User: The target is an antibiotic biosynthesis monooxygenase from Campylobacter, possibly one domain of it: MKFMKSVILPCVAAINLCAGEPVVNFFELTNAPGKFENFKELGEENIVNSLEKERGTLAMMCVSRVDDENSHFVFEIYADEAAYEAHRQTPHFRAYIEQSKDLVVRKEFIKIKNLISLSKSAFAG

The starting binder is an antibody Fv: VH: EVQLVQSGAEVKKPGESLKISCKGSGYWDRNDDIGWVRQMPGKGLEWMGIIDPEWGVTRYSPSFQGQVTISADKSITTAYLQWSSLKASDTAMYYCARLNTSIGDAGVDLWGQGTLVTVSS VL: DIVMTQTPLSSPVTLGQPASISCRSSQSLLLRKNKNILSWLQQRPGQPPRLLIYEASNRFSGVPDRFSGSGAGTDFTLKISRVEAEDVGVYYCMQWLQLLPTFGGGTKVEIK

This is the structural model for those sequences.
């Protein structure tokens, strides 16, 4: 699993580019029994393409439960609603959804609100 | 307060098209799925399919795949169930339901009032 | 697909007496430790279904405590400790372990 870091630093000129409220998603996915490696490959490809190709996709993290190898948590940060919508329209996201359709047997969203978002990662730019 | 309000009863003839609706009144969480359930006269409940309007994913049960179209319009918080050509065997009560996918929530906690569809020659 | 089988099909019960409804799934509904993705629904005559129990044993808000759910894995039970007239209707178990849920065949509870 590739680890991703992103920092949004306020500045006078960049404030208007970051003025939209970030979209922060947190959810749990469960892969079908025996399908972890297939799911992992598709998820890694989607995450790598999203961070490399989408200016407004700021962070993506996927971790697995220690007590359930088929259960994973996903954390995502998008610059604003437009950035999230653009992500959903990408060919790599659409391919991921289509290819993982039979590998994912459960999705559960966790309702959250952004309290603090800070990171040490270099600005991707 | 959140409610699911369905369109009114329909009387149709075989071969006609039909689109019925399920509108969320009040706040509709964008992470909620909406599903459609058929209940034939005197029979039990059966899931027809569900839609995740946020990710654009629709799933149909095998017996309904290709028989109906499920869609949604997020801007007016409305889901739809649609037939291109009704059959007499489509006579049934149709319910919509919210499938709340948030962790800690109860799941299928909200139901529409039902739409009776009668198809007869 | 996960097949849900309910017994009995019909449960005539004297008012004030207990009722017990069984549901069996074709595969385990255990998602993780103590989390079984099994719901119980009630459909009163002429009404839409309503949720009674979720995750096998949790009562939904507003459901009287005479309703209780138990079981794990593939075998689940709904109990009504003292049946009241308003409890007449059809009861369904439902799995939602997979993205598309499935219902049991239903159990009709009626007053004899």
């Amino acid at each position: 699993m590739k680890f991703m870091k992103s920092v949004i630093l306020p500045c006078v000129a960049a404030i208007n580019l970051c003025a939209g409220e970030p979209v922060v998603n947190f959810f749990e996915l469960t892969n079908a029994p025996g399908k972890f490696e297939n799911f992992k490959e598709l998820g890694e490809e989607n995450i790598v393409n999203s961070l490399e190709k989408e200016r407004g996709t700021l962070a993506m993290m996927c971790v697995s439960r220690v007590d359930d190898e088929n259960s994973h948590f996903v954390f995502e940060i998008y610059a604003d609603e437009a950035a999230y919508e653009a992500h959903r329209q990408t060919p790599h996201f659409r391919a991921y959804i289509e290819q993982s359709k039979d590998l994912v047997v459960r999705k559960e969203f966790i309702k959250i609100k952004n309290l603090i978002s800070l990171s040490k990662s270099a600005f991707a730019g | 307060e959140v409610q699911l309000v369905q369109s009114g009863a329909e009387v149709k003839k075989p071969g006609e098209s039909l689109k019925i609706s399920c509108k969320g009144s009040g706040y509709w969480d964008r992470n909620d799925d909406i599903g459609w359930v058929r209940q034939m006269p005197g029979k039990g409940l059966e899931w027809m399919g569900i839609i995740d309007p946020e990710w654009g994913v629709t799933r149909y049960s095998p017996s309904f795949q290709g028989q109906v179209t499920i869609s949604a319009d997020k801007s007016i918080t409305t889901a739809y169930l649609q037939w291109s050509s009704l059959k007499a065997s489509d006579t049934a009560m149709y319910y919509c339901a919210r499938l709340n996918t948030s962790i800690g929530d109860a799941g299928v906690d909200l139901w529409g009032q039902g739409t009776l569809v009668t198809v007869s020659s | 697909d996960i097949v849900m089988t309910q017994t009995p099909l019909s449960s005539p019960v004297t008012l004030g007496q207990p009722a017990s409804i069984s549901c069996r799934s074709s595969q385990s509904l255990l998602l993780r430790k103590n989390k079984n993705i099994l719901s119980w629904l009630q459909q009163r005559p002429g009404q839409p279904p309503r949720l009674l129990i979720y995750e096998a044993s949790n009562r939904f808000s507003g459901v009287p405590d005479r309703f209780s759910g138990s079981g794990a894995g593939t075998d689940f039970t709904l109990k009504i400790s003292r049946v009241e007239a308003e409890d007449v209707g059809v009861y369904y178990c439902m799995q939602w372990l997979q993205l598309l849920p499935t219902f049991g065949g239903g159990t009709k509870v009626e007053i004899k």

Where is the site?

Reply: It spans strands carrying F27 and V105 to F109, and helices carrying Y84, R88, F93, R94, I97 and K101. All structures and outcomes here are computed, not measured. Antibody residues are marked HC or LC and numbered sequentially along each chain; unmarked residues are the target's. Each step is compared with the incumbent, the best design so far.

User: HC G56, in CDR-H2, has no steady contact. Is binding stronger or weaker with HC G56P?

Reply: Neither; it is predicted about equal, so the start stays. Proline finds no partner either, while the HC D29 salt bridge to K111 and LC L31 packing against T30 disappear.

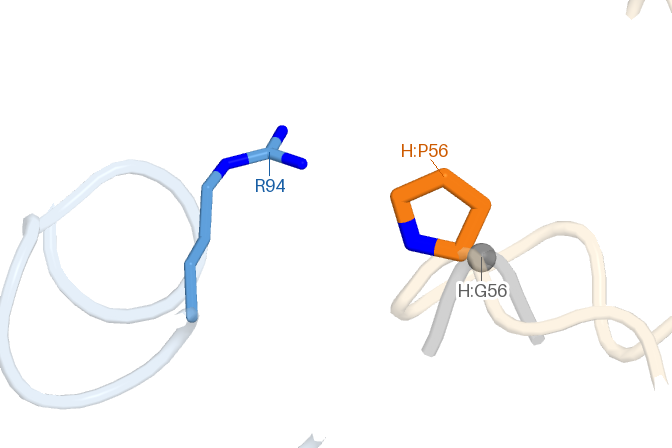
HC G56P near R94, with the old side chain gray, the new orange and target residues blue. Here and below, any dashes link polar atoms that lie close in one sampled model; a bond that most other predictions lack is treated as absent in the text.

User: HC S102, in CDR-H3, rests against K111; LC L99, in CDR-L3, against V105 and R106. How does HC S102K/LC L99S change affinity?

Reply: It is predicted to rise, making this the incumbent. Lysine adds contact with F109, while serine keeps only leucine's backbone hydrogen bond to V105. Either mutation could be responsible.

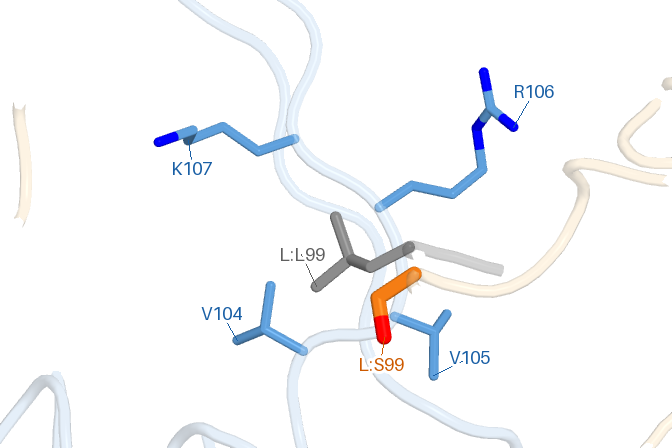
LC L99S beside V104, V105, R106 and K107.

User: HC R30, in CDR-H1, pairs with E81 and touches Y84; HC R59, in CDR-H2, hydrogen-bonds to K101's backbone. Should HC R30S/R59G be avoided?

Reply: Yes, predicted binding drops sharply, and no reliable pose emerges. Serine and glycine probably cannot replace the arginines' long polar reach.

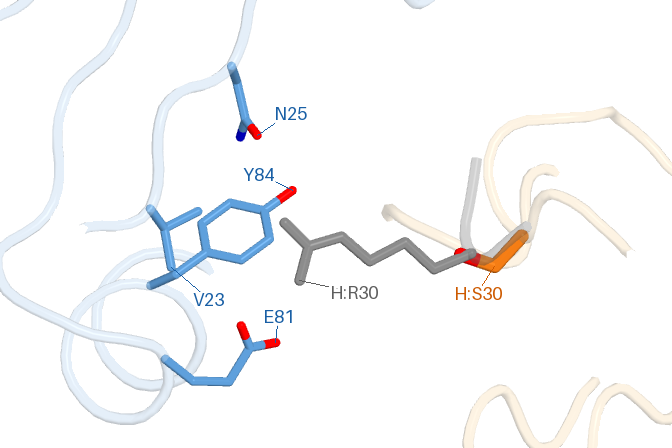
HC R30S with V23, N25, E81 and Y84.

User: HC W55, in CDR-H2, nestles among F27, F93, I97 and K107; LC I37, in CDR-L1, meets R106. How would HC W55F/LC I37Y change engagement?

Reply: Modelled engagement weakens, so the incumbent stays. The pose is uncertain; a smaller ring may underfill the hydrophobic patch, or tyrosine may crowd R106.

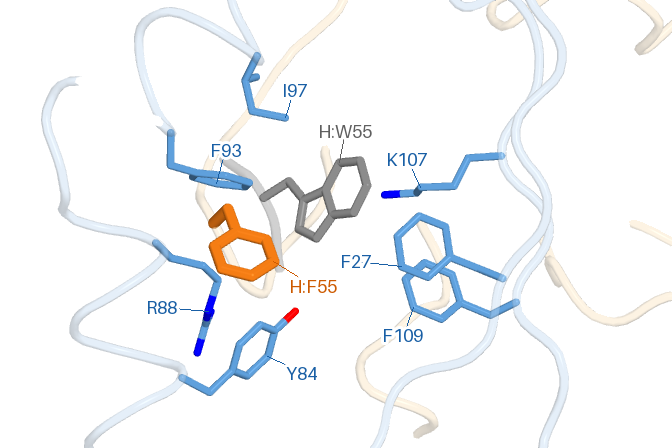
HC W55F laid onto the earlier pose, near F27, F93, I97 and K107.

User: In CDR-H3, HC T101 bonds backbone to backbone with F109, and HC K102 touches F109 and K111. Does HC T101Y/K102S raise, lower or preserve binding?

Reply: It raises predicted binding and is carried forward. Tyrosine lies against R106 and E108, and the restored serine grazes E108. HC R30 trades E81 for N25 and F109. Broader coverage of the strand may help, though neither mutation is isolated.

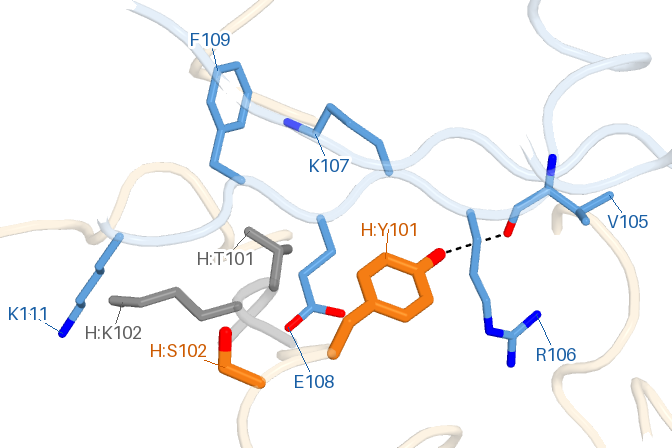
HC T101Y/K102S along V105 to F109 and K111.

User: HC R59 now only brushes K101, as HC S102 does E108. Does HC R59N/S102F make a better binder?

Reply: No, a far worse one is predicted, without a dependable pose. Those faint contacts don't explain it; lost charge or added bulk might.

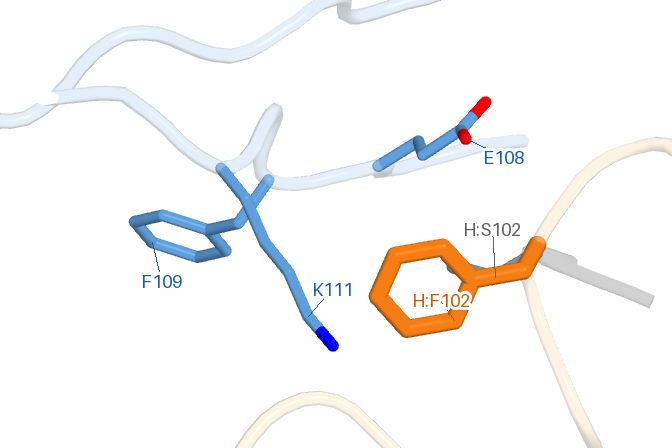
HC S102F laid onto the earlier pose, near E108, F109 and K111.

User: HC T58, in CDR-H2, grazes K101; LC L31, in CDR-L1, grazes T30, D68 and R106. Stronger or weaker with HC T58Y/LC L31Q?

Reply: Predicted binding is about equal, and neither is kept. Tyrosine skims K101 and glutamine skims R106, suggesting both are peripheral.

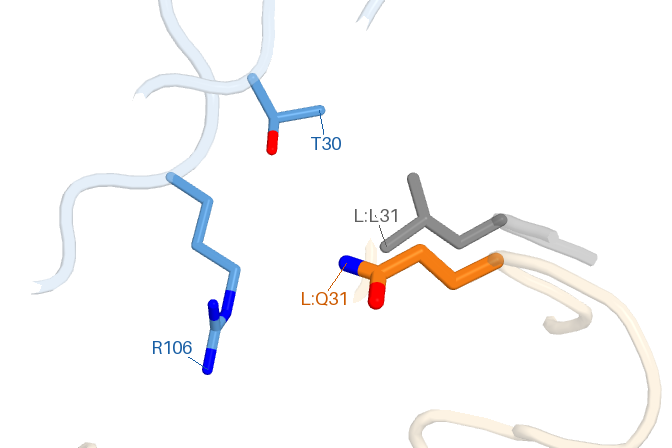
LC L31Q with T30 and R106.

User: HC W55 now contacts F27, L29, F93, I97, K107 and F109 and hydrogen-bonds to Y84; HC T58 still grazes K101. What does HC W55F/T58E do to affinity?

Reply: It lowers predicted affinity, so both are dropped. The pose shifts, leaving phenylalanine against R88, F93, R94 and I97, with glutamate hardly reaching K101. Losing tryptophan's span from helix to strands is a plausible cause.

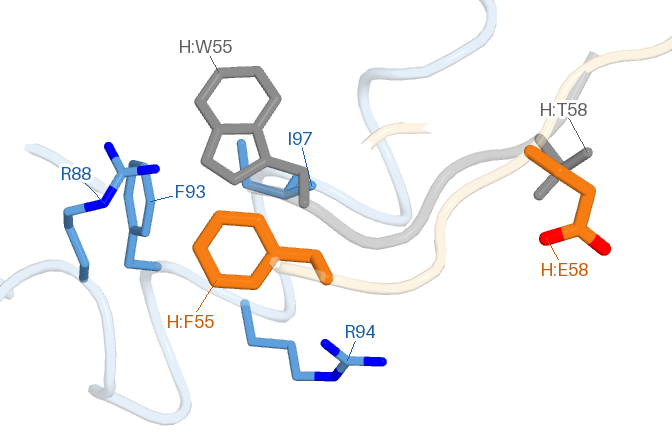
HC W55F/T58E near R88, F93, R94 and I97, with the old binder laid onto the new pose.

User: HC Y101 lies against R106 and E108. Should HC Y101R be avoided?

Reply: No, it boosts predicted binding and becomes the incumbent. Arginine keeps both contacts, and HC T58 gains a backbone hydrogen bond to K101. A long, flexible cation may suit E108 enough to offset repulsion from R106.

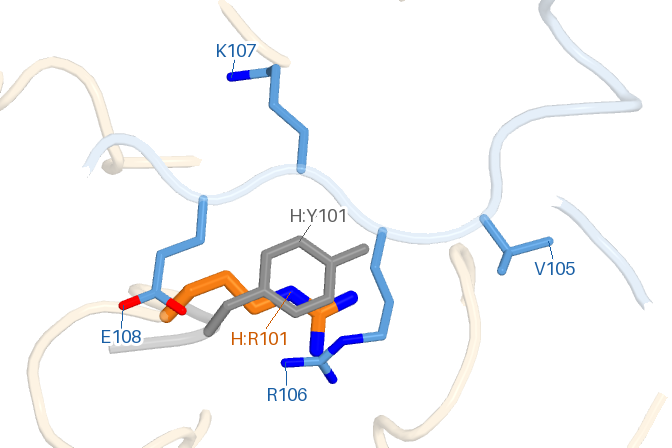
HC Y101R beside V105, R106, K107 and E108.

User: HC D105, in CDR-H3, forms a salt bridge with R106 near E108; LC S99 touches V105 and bonds to its backbone. How would HC D105N/LC S99L change engagement?

Reply: Modelled engagement weakens greatly, and the incumbent stands. Asparagine has no steady partner, while leucine meets D102 and V105 without the backbone bond. Either lost polar link could matter.

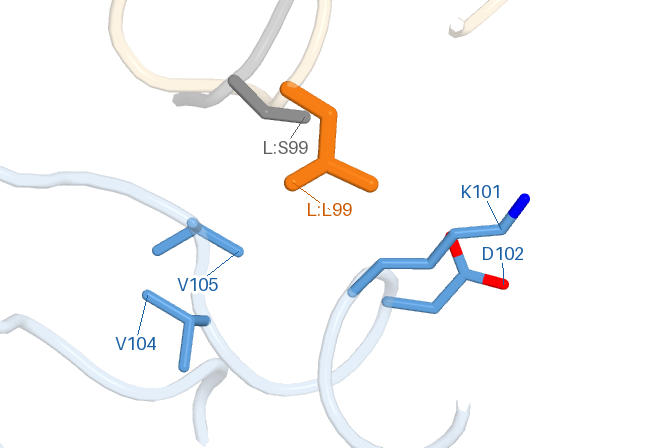
LC S99L with K101, D102, V104 and V105.

User: HC R101 contacts R106 and E108; LC W96, in CDR-L3, brushes R106. Does HC R101S/LC W96D raise, lower or preserve binding?

Reply: It lowers predicted binding steeply, leaving no trustworthy pose. Serine may be too short to cover the strand, but this step cannot separate the mutations.

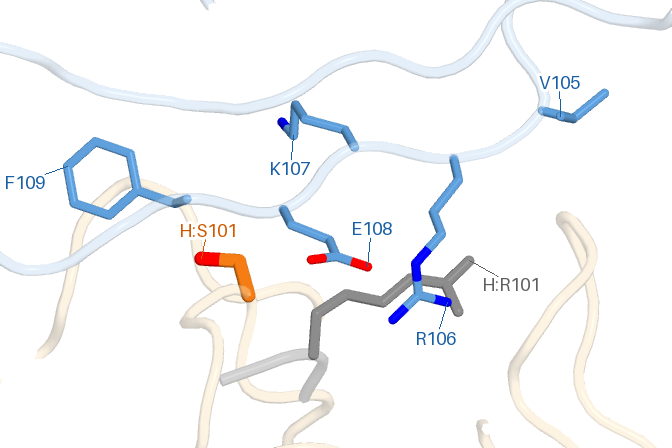
HC R101S along V105 to F109.

User: HC T58 has that backbone bond to K101. Does HC T58A make a better binder?

Reply: No, it is predicted to be much the same, so threonine stays. Alanine keeps the bond, which apparently needs no particular side chain.

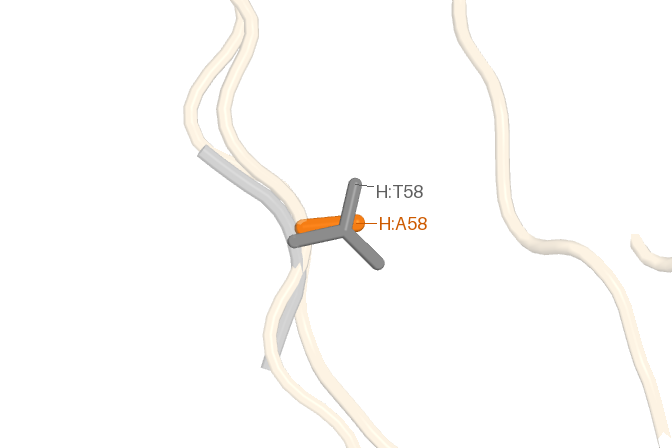
HC T58A, with no target residue close enough to draw.

User: HC W55 spans the hydrophobic patch and bonds to Y84; LC Q98, in CDR-L3, skims V105. Stronger or weaker with HC W55Y/LC Q98N?

Reply: Far weaker, by prediction. Tyrosine meets R88 but loses F27, L29 and the Y84 bond, while asparagine still skims V105. That suggests a single ring cannot replace the indole.

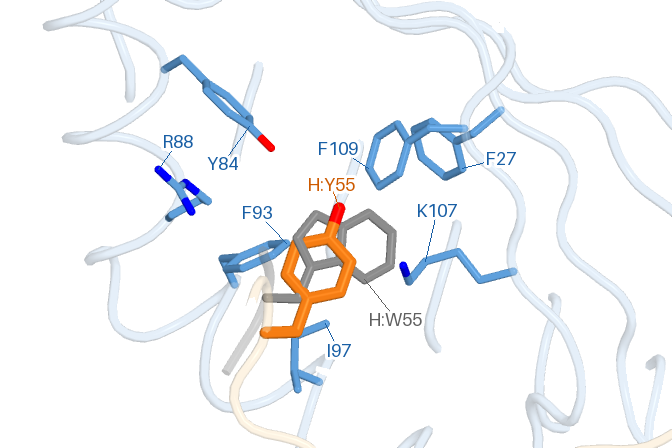
HC W55Y among F27, Y84, R88, F93, I97, K107 and F109.

User: Beside HC W55 in its patch, HC E54 pairs with R88, bonds to Y84 and touches F109. How does HC E54L/W55M change affinity?

Reply: Predicted affinity falls heavily, so neither is kept. Leucine merely grazes R88, methionine reaches only R88 and F93, and HC D52 loses its salt bridge to K107. Charge pairing and aromatic packing probably both suffer.

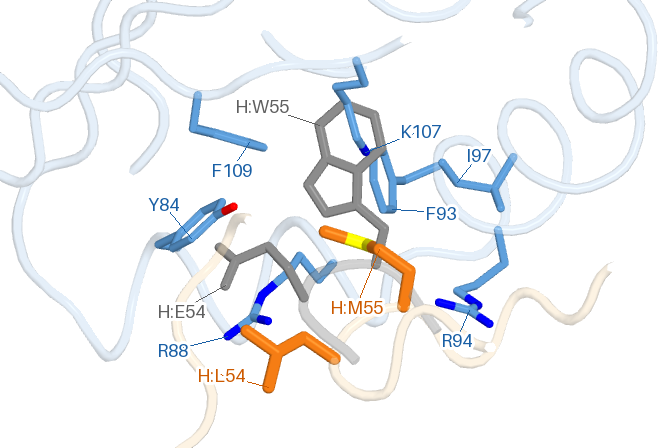
HC E54L/W55M near Y84, R88, F93, K107 and F109.

User: LC W96 still brushes R106. Should LC W96D alone be avoided?

Reply: Not necessarily; it is predicted neutral, and the incumbent stays. Aspartate and HC R101 gain backbone bonds to R106 as the HC D105 salt bridge disappears. The earlier paired loss therefore likely reflects HC R101S or the combination.

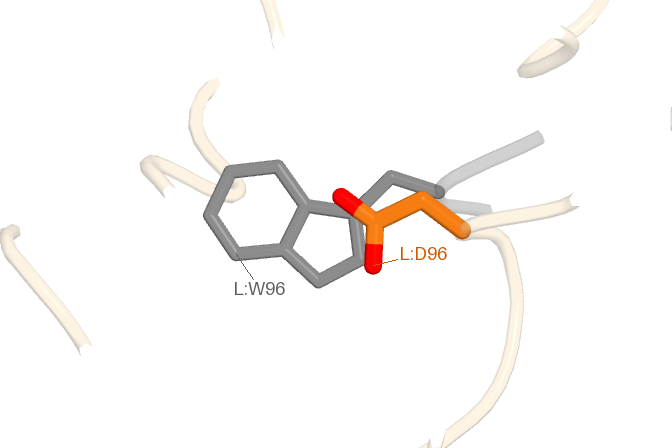
LC W96D, with no target residue close enough to draw.

User: HC G56 still lacks a steady contact. How would HC G56P change this incumbent's engagement?

Reply: Modelled engagement strengthens, and proline is kept. It and HC W55 gain backbone bonds to R94, and HC V57 meets I97, although HC W55 loses L29 and its Y84 bond. Since the mutation is neutral in the starting design, any benefit from stiffening the loop seems to depend on the other changes.

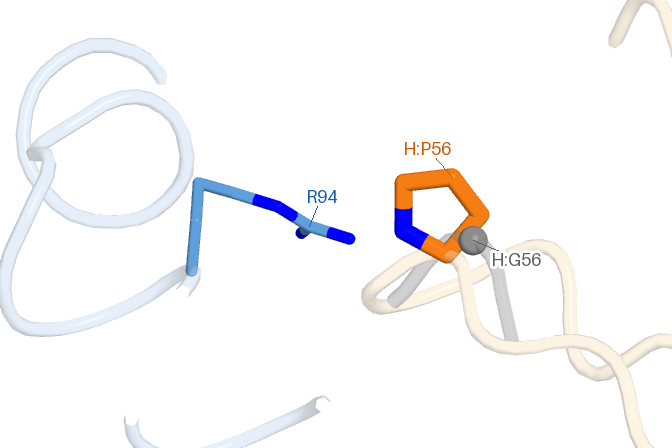
HC G56P beside R94.

User: Which design is best overall?

Reply: The one with HC G56P/T101R and LC L99S, predicted to bind far better than the start: VH: EVQLVQSGAEVKKPGESLKISCKGSGYWDRNDDIGWVRQMPGKGLEWMGIIDPEWPVTRYSPSFQGQVTISADKSITTAYLQWSSLKASDTAMYYCARLNRSIGDAGVDLWGQGTLVTVSS VL: DIVMTQTPLSSPVTLGQPASISCRSSQSLLLRKNKNILSWLQQRPGQPPRLLIYEASNRFSGVPDRFSGSGAGTDFTLKISRVEAEDVGVYYCMQWLQSLPTFGGGTKVEIK

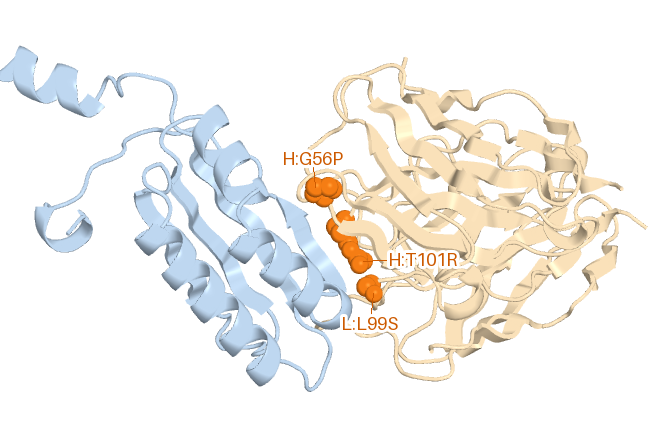
The final complex, target pale blue and binder pale orange, with side chains that differ from the start as orange spheres.

User: What does this target want from a binder?

Reply: The predictions favor tryptophan at HC 55, spanning F27, F93, I97 and F109, with acidic HC D52 and HC E54 pairing with K107 and R88. They favor a long side chain at HC 101 against R106, arginine doing best of those tried, and, in that setting, proline at HC 56. Paired mutations give less certain support to hydrogen-bonding arginines at HC 30 and HC 59, aspartate at HC 105 and a small serine at LC 99.

HC 58, LC 31 and LC 96 appear tolerant. The predictions disfavor variants that shrink HC W55 or HC R101, or strip the charged side chains around them.